Minibinder substitutions against a bacterial IS200-like transposase domain

The starting design was an 87-residue minibinder that lay with its first strand paired along a strand of the target, a bacterial transposase IS200-like domain-containing protein.

Target sequence: MARPLRLEYENAVYHVTSRGNSGTEIFIEDVDREHFLEVLANAIDRFGWICHAYCLMATHYHILIETSEPNLSRGMRHLNGVYTQWFNRQHARFGHLVQGRFKSILVEKESYLLELAHYIVINPVR

Starting design: EKIYFGLPRHPRARRGGFRFITAVLDLKSGDTVERVKVRRRFGGDDELDREIIRAGRRLAERAKEVSLEEAAEELMADLFELYRKYR

Predicted starting complex, target first:
Amino acid sequence: MARPLRLEYENAVYHVTSRGNSGTEIFIEDVDREHFLEVLANAIDRFGWICHAYCLMATHYHILIETSEPNLSRGMRHLNGVYTQWFNRQHARFGHLVQGRFKSILVEKESYLLELAHYIVINPVR
Amino acid sequence: EKIYFGLPRHPRARRGGFRFITAVLDLKSGDTVERVKVRRRFGGDDELDREIIRAGRRLAERAKEVSLEEAAEELMADLFELYRKYR
Repeated sequence: MARPLRLEYENAVYHVTSRGNSGTEIFIEDVDREHFLEVLANAIDRFGWICHAYCLMATHYHILIETSEPNLSRGMRHLNGVYTQWFNRQHARFGHLVQGRFKSILVEKESYLLELAHYIVINPVR
Repeated sequence: EKIYFGLPRHPRARRGGFRFITAVLDLKSGDTVERVKVRRRFGGDDELDREIIRAGRRLAERAKEVSLEEAAEELMADLFELYRKYR
């Protein structure tokens, strides 16, 4: 019933994985990959992100994103939404392309909260 | 079949001219065949371009020993180290 909180930090680096629904390919042609990178560049500008790396595979992608504000989820919604709209138009489909929940692993941040969070189960009532 | 990977030339947000240094690994059926394209126009540093290509070759070699997904995660770690080295 209760959902774990997703912690978003300023000045943190995340390894993010976003995946197609039901194993659907999200990159079919080279133009799809090229357009995704254009949308990513726009998201980087819009949300004040720094992208450290990316890897685009047939059914999912990996990105390393550094955030200056706690806006990872908002930016990911924009990135996946804009790409999905284009992909659907490009390939004559409709509906959701990418799973609504992305995977994120905190890799690095400049505040010292991270070193404790790697190995501690966080209990919000305490 | 194709894996696009790389890192940005100008990683700062809000700058015009932001470009990605991108390589492509083209996997062929039944056998891993490495073909890496580097956009030298946007790379800027020959040494960085070579290191990105080497990371792609490591991905292809690792995919022979581990799952492609595991090899891709190793690639992401490699690219992260390269970004930090050349930022």

Binder Tyr4 and Gly6 made backbone hydrogen bonds with target Leu56 and Tyr54. On one side of this pairing, binder Phe18 and Phe20 met a target helix. On the other, the binder's second helix covered the target's sheet. All structures and binding effects here were computed, with none measured.

Each round changed the best binder so far, called the reference, and substitutions were carried forward only when a variant replaced it.

1. G6Y and P8W changed the first strand, where Gly6 paired with target Tyr54 and Pro8 rested on target Cys51 and His52. The predicted effect on binding was strongly unfavorable. Both new residues made backbone bonds to the target strand, but binder Met76 lost target Tyr54, Cys55 and Leu64. The added bulk may have disturbed the seating of the second helix.

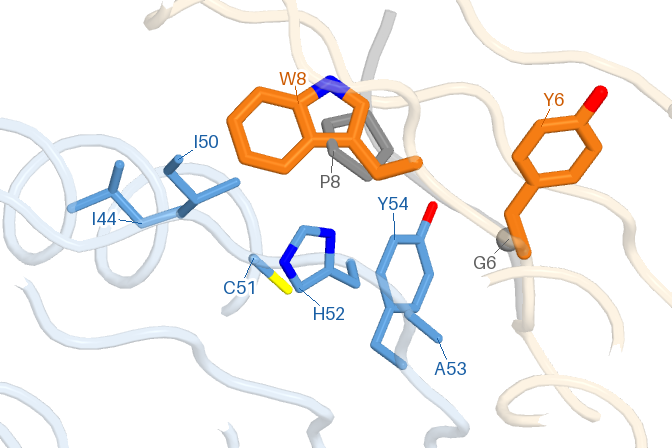
G6Y and P8W near target Cys51, His52 and Tyr54, with old side chains gray, new ones orange and target residues blue. These views use one predicted model apiece and draw its polar contacts as dashes; the text goes by what most predictions agree on, which may be fewer bonds.

2. E69D and M76K altered the second helix. Glu69 had touched target His60, while Met76 lay among target sheet residues including His15, Ala53, Ile63 and Leu64. Against the reference, the variant ranked far lower for predicted binding. It could not be placed reliably on the target. Burying a lysine charge in a largely nonpolar site was a plausible cause, though E69D may have contributed.

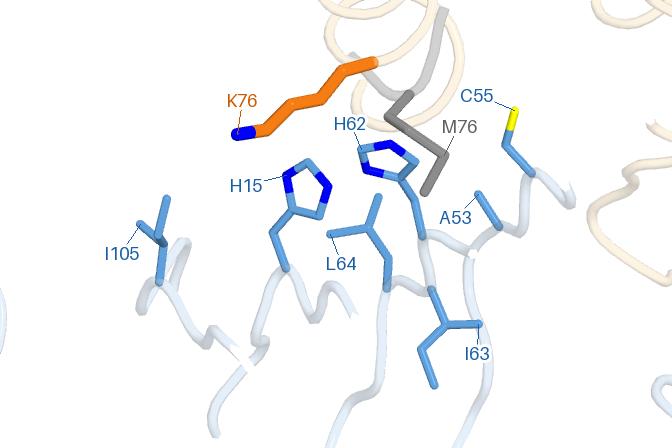
M76K laid onto the earlier pose, among target His15, Ala53, His62 and Leu64.

3. R14I replaced a loop residue that grazed target Asp45, and F80Y added a hydroxyl to a helix residue touching target Leu64 and Val107. The net result was essentially unchanged predicted binding, so the reference stood. Ile14 made no lasting contact, Tyr80 met target His52, Leu64 and Tyr112, and binder Phe18 left target Ala41 and Ile44. Gains and losses may have cancelled.

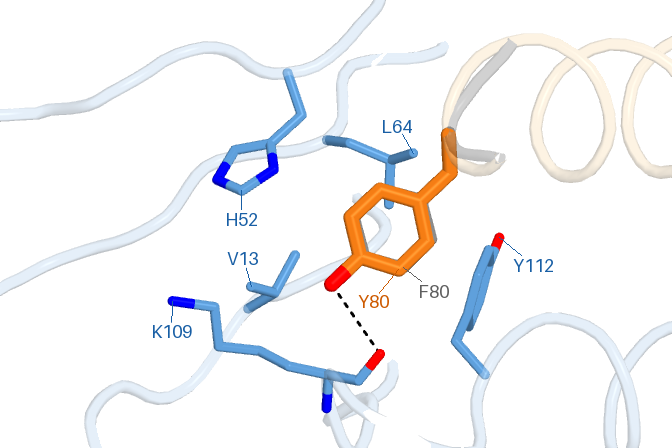
F80Y near target His52, Leu64 and Tyr112, with the old binder laid onto the new pose.

4. L68F and F80K changed helix residues that had rested on target Met57 and on target Leu64 and Val107, respectively. When evaluated, the pair hurt predicted binding severely. No dependable pose emerged. A ring might have crowded target Met57, or lysine might have suited the nonpolar patch poorly, but the two effects could not be separated.

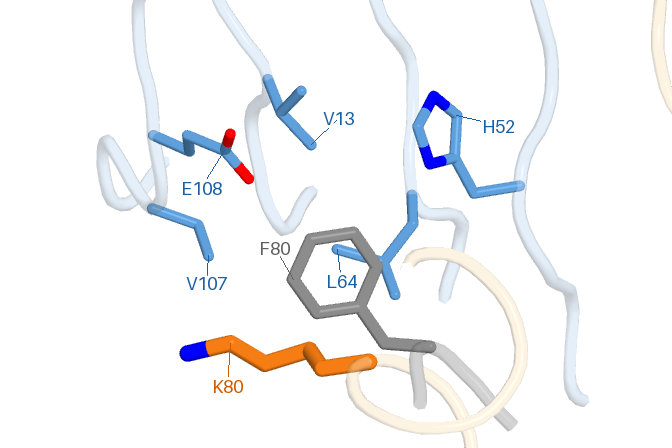
F80K laid onto the earlier pose, near target Leu64, Val107 and Glu108.

5. G6Y, opposite target Tyr54, was combined with P11W, at a loop proline that skimmed target Trp49, Ile50 and Cys51. The computed effect on binding was highly unfavorable. Tyr6 kept the backbone bond and Trp11 only brushed target Ile44, while binder Met76 lost target Ala53, Tyr54 and Cys55. The resemblance to round 1 cast suspicion on the shared tyrosine.

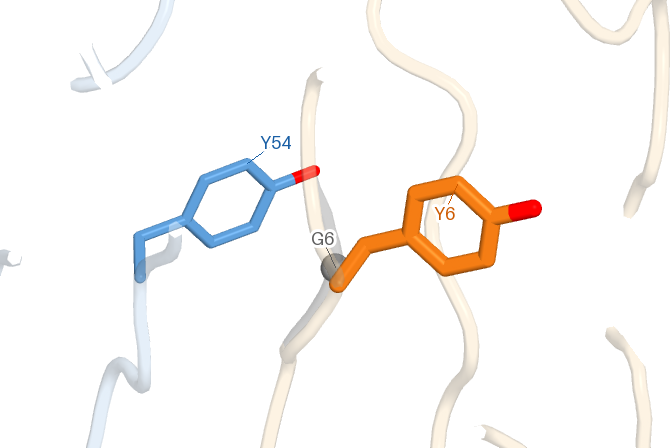
G6Y beside target Tyr54.

6. P8V replaced the strand proline lying on target Cys51 and His52, and Y83S shortened a helix residue that also touched that histidine. The variant ranked higher for predicted binding and became the reference. Val8 contacted target Cys51 and Tyr54 and made a backbone bond with target His52, to which Ser83 also hydrogen-bonded. Binder His10 gained target Ile50 and Cys51. Valine favors strands and has the backbone NH that proline lacks, which may have helped, although neither substitution was tested alone.

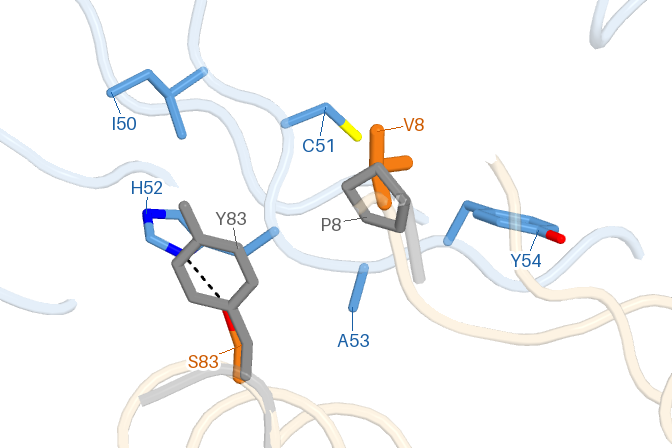
P8V and Y83S near target Cys51, His52 and Tyr54.

7. G6L added a side chain opposite target Tyr54, and F18I changed a loop residue lying on target Ala41, Ile44 and Asp45. The result was much poorer predicted binding. Leu6 pressed against target Tyr54, and Ile18 touched target Leu40 and Ala41. Binder His10 lost its recent contacts, and binder Phe20 lost target Leu37. Accommodating a side chain at position 6 again seemed to cost contacts elsewhere.

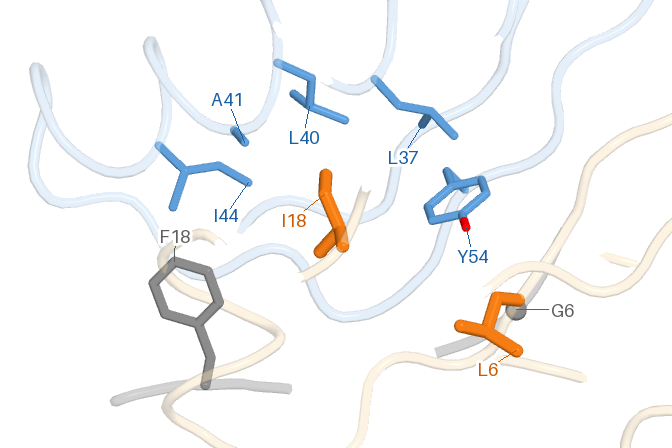
G6L and F18I near target Leu40, Ala41 and Tyr54, with the old binder laid onto the new pose.

8. V8W enlarged the valine beside target Cys51 and Tyr54, and M76F replaced the methionine seated on the target sheet around Ala53 and Leu64. Together they hurt modelled binding. Trp8 reached target Ala41 and Ile44, and Phe76 added target Cys55. However, binder Phe18 lost target Ile44, binder Leu75 lost target Cys55, and binder His10 lost its hydrogen bond. The rings probably displaced their neighbors.

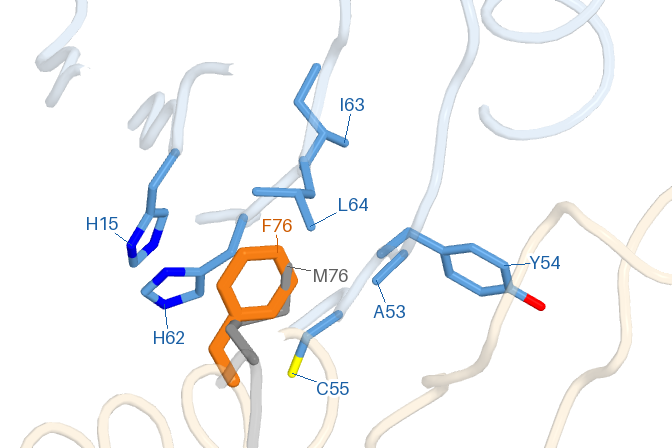
M76F among target His15, Ala53, Cys55 and Leu64.

9. L7D and V8S made the first strand more polar where Leu7 had touched target Ala53 and Val8 had touched target Cys51 and Tyr54. The predicted effect on binding was unfavorable. Asp7 made only glancing contacts. Ser8 hydrogen-bonded to the backbone of target Cys51 but lacked valine's packing and strand pairing. Less nonpolar contact and a weaker preference for strand structure were likely reasons.

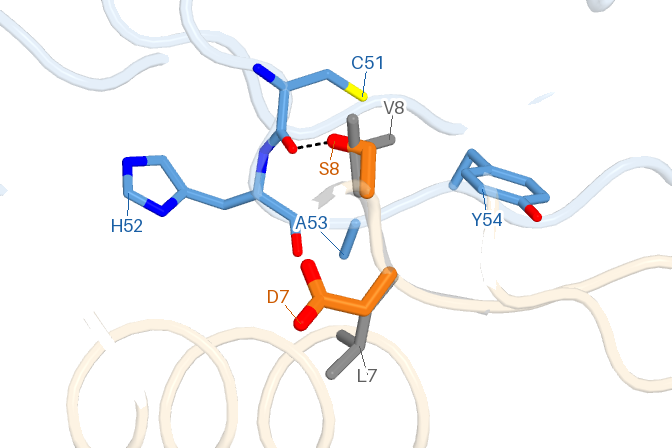
L7D and V8S along target Cys51, His52, Ala53 and Tyr54.

10. I3K and L68I changed a strand residue and a helix residue that both leaned on target Met57. Compared with the reference, the variant ranked lower for computed binding. Lys3 still reached that methionine, but Ile68 hardly did, and binder Ala72 lost it. The nonpolar enclosure around it had apparently loosened.

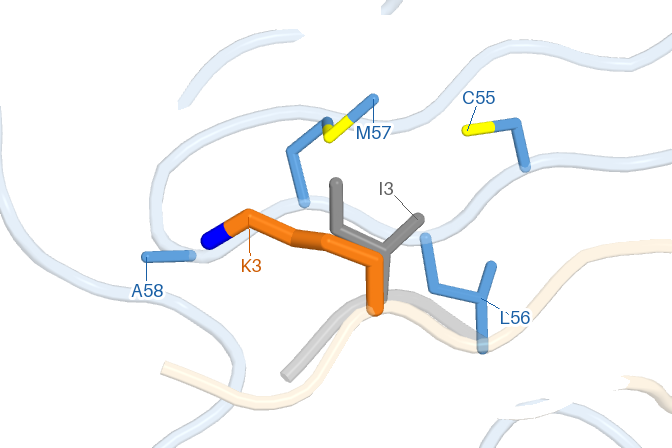
I3K near target Leu56, Met57 and Ala58.

11. L7M replaced the leucine on target Ala53, and R41K changed a loop residue with no stable target contact. Overall, predicted binding was about the same. Met7 only brushed the target strand, and Lys41 stayed free. Binder Val8 lost its backbone bond with target His52, while binder Arg87 gained a salt bridge to target Glu66, suggesting that this backbone bond was dispensable or could be offset.

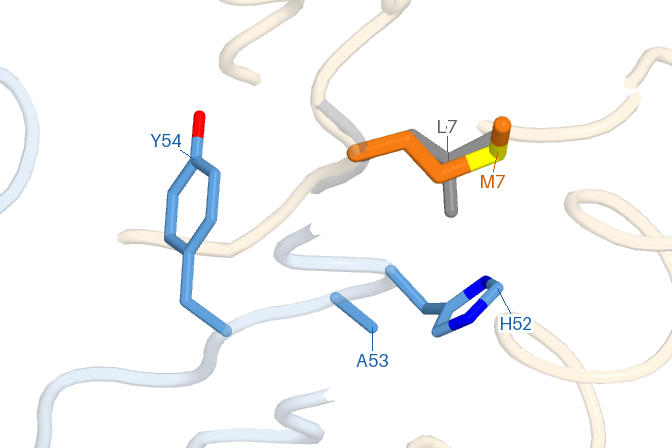
L7M near target His52, Ala53 and Tyr54.

12. Y4W replaced a tyrosine that hydrogen-bonded to target Asp30 and lay against target Arg33 and Leu56, while V66I altered a loop residue with no lasting contact. The pair neither helped nor hurt predicted binding appreciably, and was not kept. Trp4 gave up the side-chain hydrogen bond but extended to target Glu34 and Leu37, perhaps an even trade. Ile66 remained unengaged.

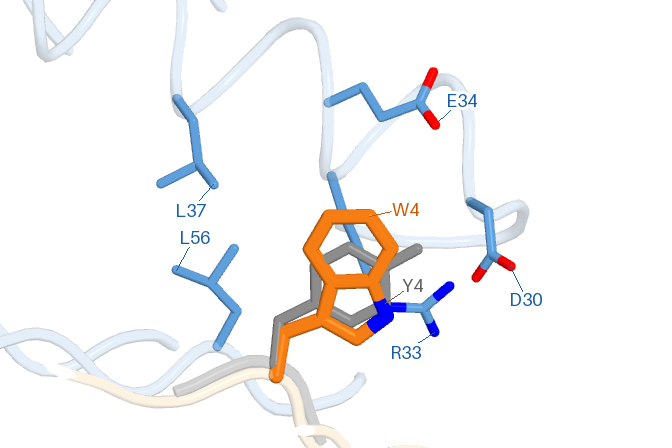
Y4W near target Asp30, Arg33, Glu34 and Leu37.

13. I21V shortened a second-strand residue whose backbone hydrogen-bonded to target Tyr54, and L75M changed a helix residue on target Cys55. The modelled effect on binding was roughly null. Both interactions survived, presumably because the bond did not involve the side chain at position 21 and methionine offered much the same nonpolar surface as leucine.

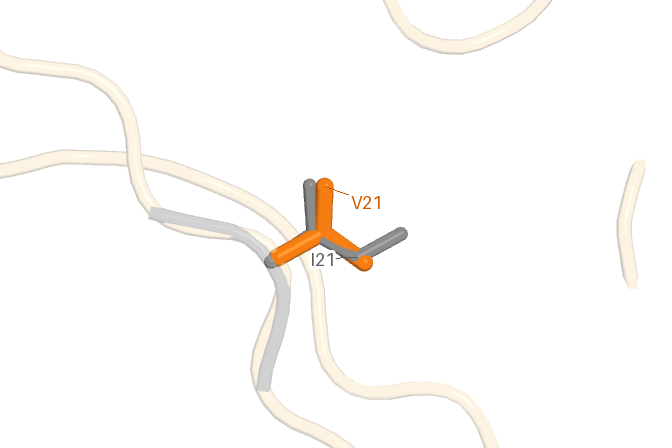
I21V, with no target residue near enough to be drawn.

14. F18I changed the loop ring on target Ala41, Ile44 and Asp45, and F80D replaced the helix ring on target Val13, His52, Leu64, Val107 and Glu108. The variant ranked about level with the reference for predicted binding. Ile18 retained target Ala41 and Ile44, while Asp80 kept only target Leu64. The contacts did not explain this tolerance, but neither ring appeared essential, which pointed toward G6L as the problem in round 7.

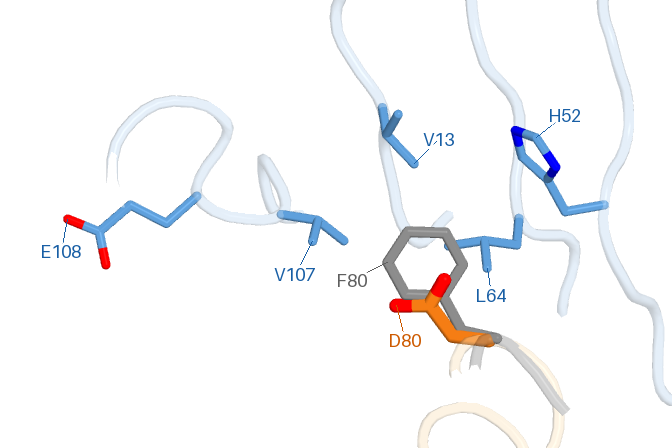
F80D near target Val13, His52, Leu64 and Val107.

15. G6Y, facing target Tyr54, was paired with F20L, at a second-strand residue nestled against target Leu37, Leu40, Ala41 and Tyr54. The upshot was far poorer predicted binding. Tyr6 leaned on target Tyr54, Leu20 no longer reached target Leu40 or Ala41, and the binder shifted. The smaller residue at position 20 apparently could not compensate for bulk at position 6, and may have added its own cost.

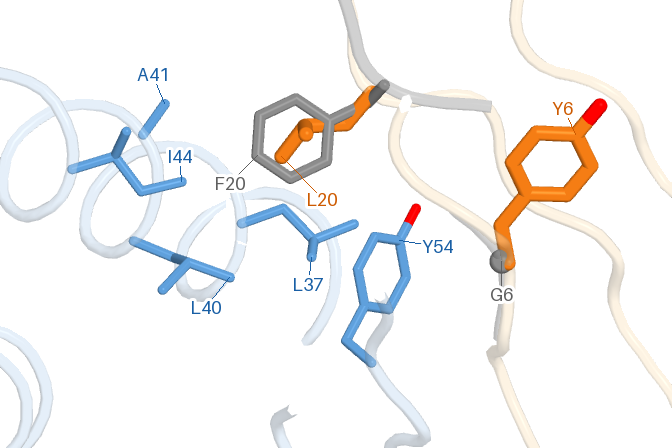
G6Y and F20L near target Leu37, Leu40, Ala41 and Tyr54.

16. Y4W and L7M changed the tyrosine on target Asp30, Arg33 and Leu56 and the leucine on target Ala53. On evaluation, they made little difference to computed binding, and the reference stayed. Trp4 again spread onto target Glu34 and Leu37 without the bond to target Asp30, and Met7 made only light contact. Both seemed to be tolerated alternatives.

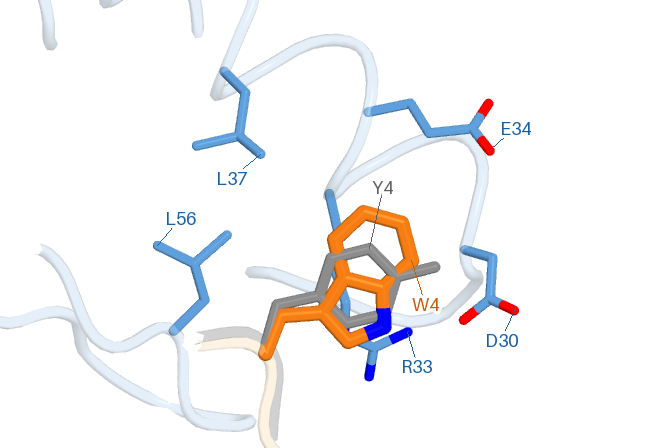
Y4W beside target Asp30, Glu34, Leu37 and Leu56.

17. Y4W, at the tyrosine bonded to target Asp30, was combined with F18P, at the loop residue on target Ala41, Ile44 and Asp45. The predicted effect on binding was favorable, and the variant became the reference. Trp4 sat as before, while Pro18 had no persistent target contact, so contacts alone did not explain the gain. Since Y4W had been neutral in other pairs, proline may have helped by restraining the loop, alone or in concert with tryptophan.

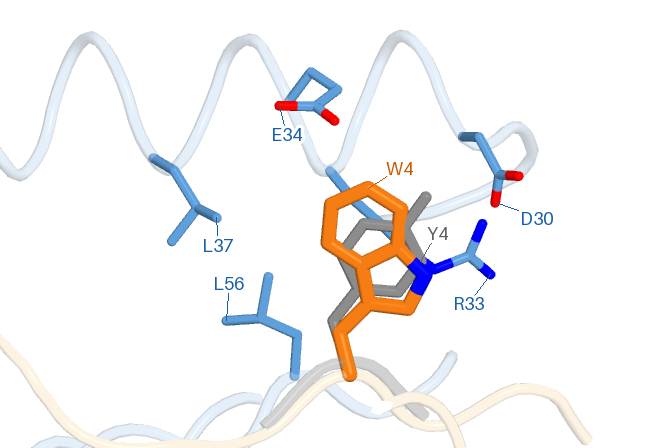
Y4W among target Asp30, Arg33, Leu37 and Leu56.

18. F5M and F20E replaced two strand rings, the first on target Cys55 and the second on target Leu37, Leu40, Ala41 and Tyr54. The variant ranked far below the reference for predicted binding. Met5 scarcely reached the target. Glu20 hydrogen-bonded to target Tyr54 but left the target helix, and binder Ile21 lost its own bond to that tyrosine. A polar contact was probably a poor exchange for the lost nonpolar packing.

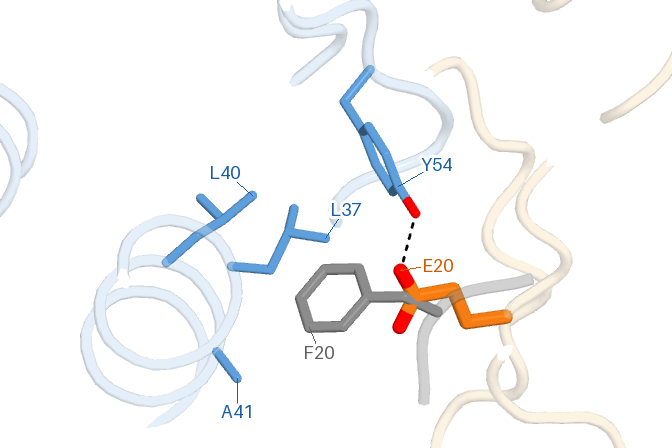
F20E near target Leu37, Leu40, Ala41 and Tyr54.

The best design came from round 17. It carried Y4W, P8V, F18P and Y83S, ranked above the start for predicted binding, and had a confidently modelled interface.

Final design: EKIWFGLVRHPRARRGGPRFITAVLDLKSGDTVERVKVRRRFGGDDELDREIIRAGRRLAERAKEVSLEEAAEELMADLFELSRKYR

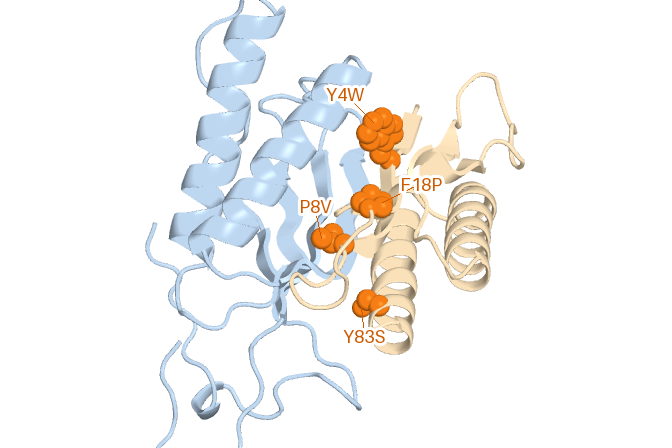
The final complex, with the target pale blue, the binder pale orange and side chains that differ from the start as orange spheres.

Against this target, the predictions favored a binder strand paired through positions 4, 6 and 8 with target Leu56, Tyr54 and His52. The preferred residues were tyrosine or tryptophan at 4, glycine at 6 and a compact nonpolar valine at 8. Hydrophobic side chains flanked that strand: binder Phe20 between the target helix and target Tyr54, binder Phe5 and Met76 on the target sheet, and binder Ile3 and Leu68 around target Met57. Proline at binder position 18 and a small hydrogen-bonding serine at 83 accompanied the gains. Positions 7, 21 and 75 accepted conservative changes, and 80 accepted tyrosine or even aspartate.

The predictions disfavored bulk at binder position 6 most consistently. They also went against variants with a charge at 3, 7, 20 or 76, with tryptophan or serine at 8, or with L68F and F80K together. Because substitutions came in pairs, these single-position preferences remained inferences.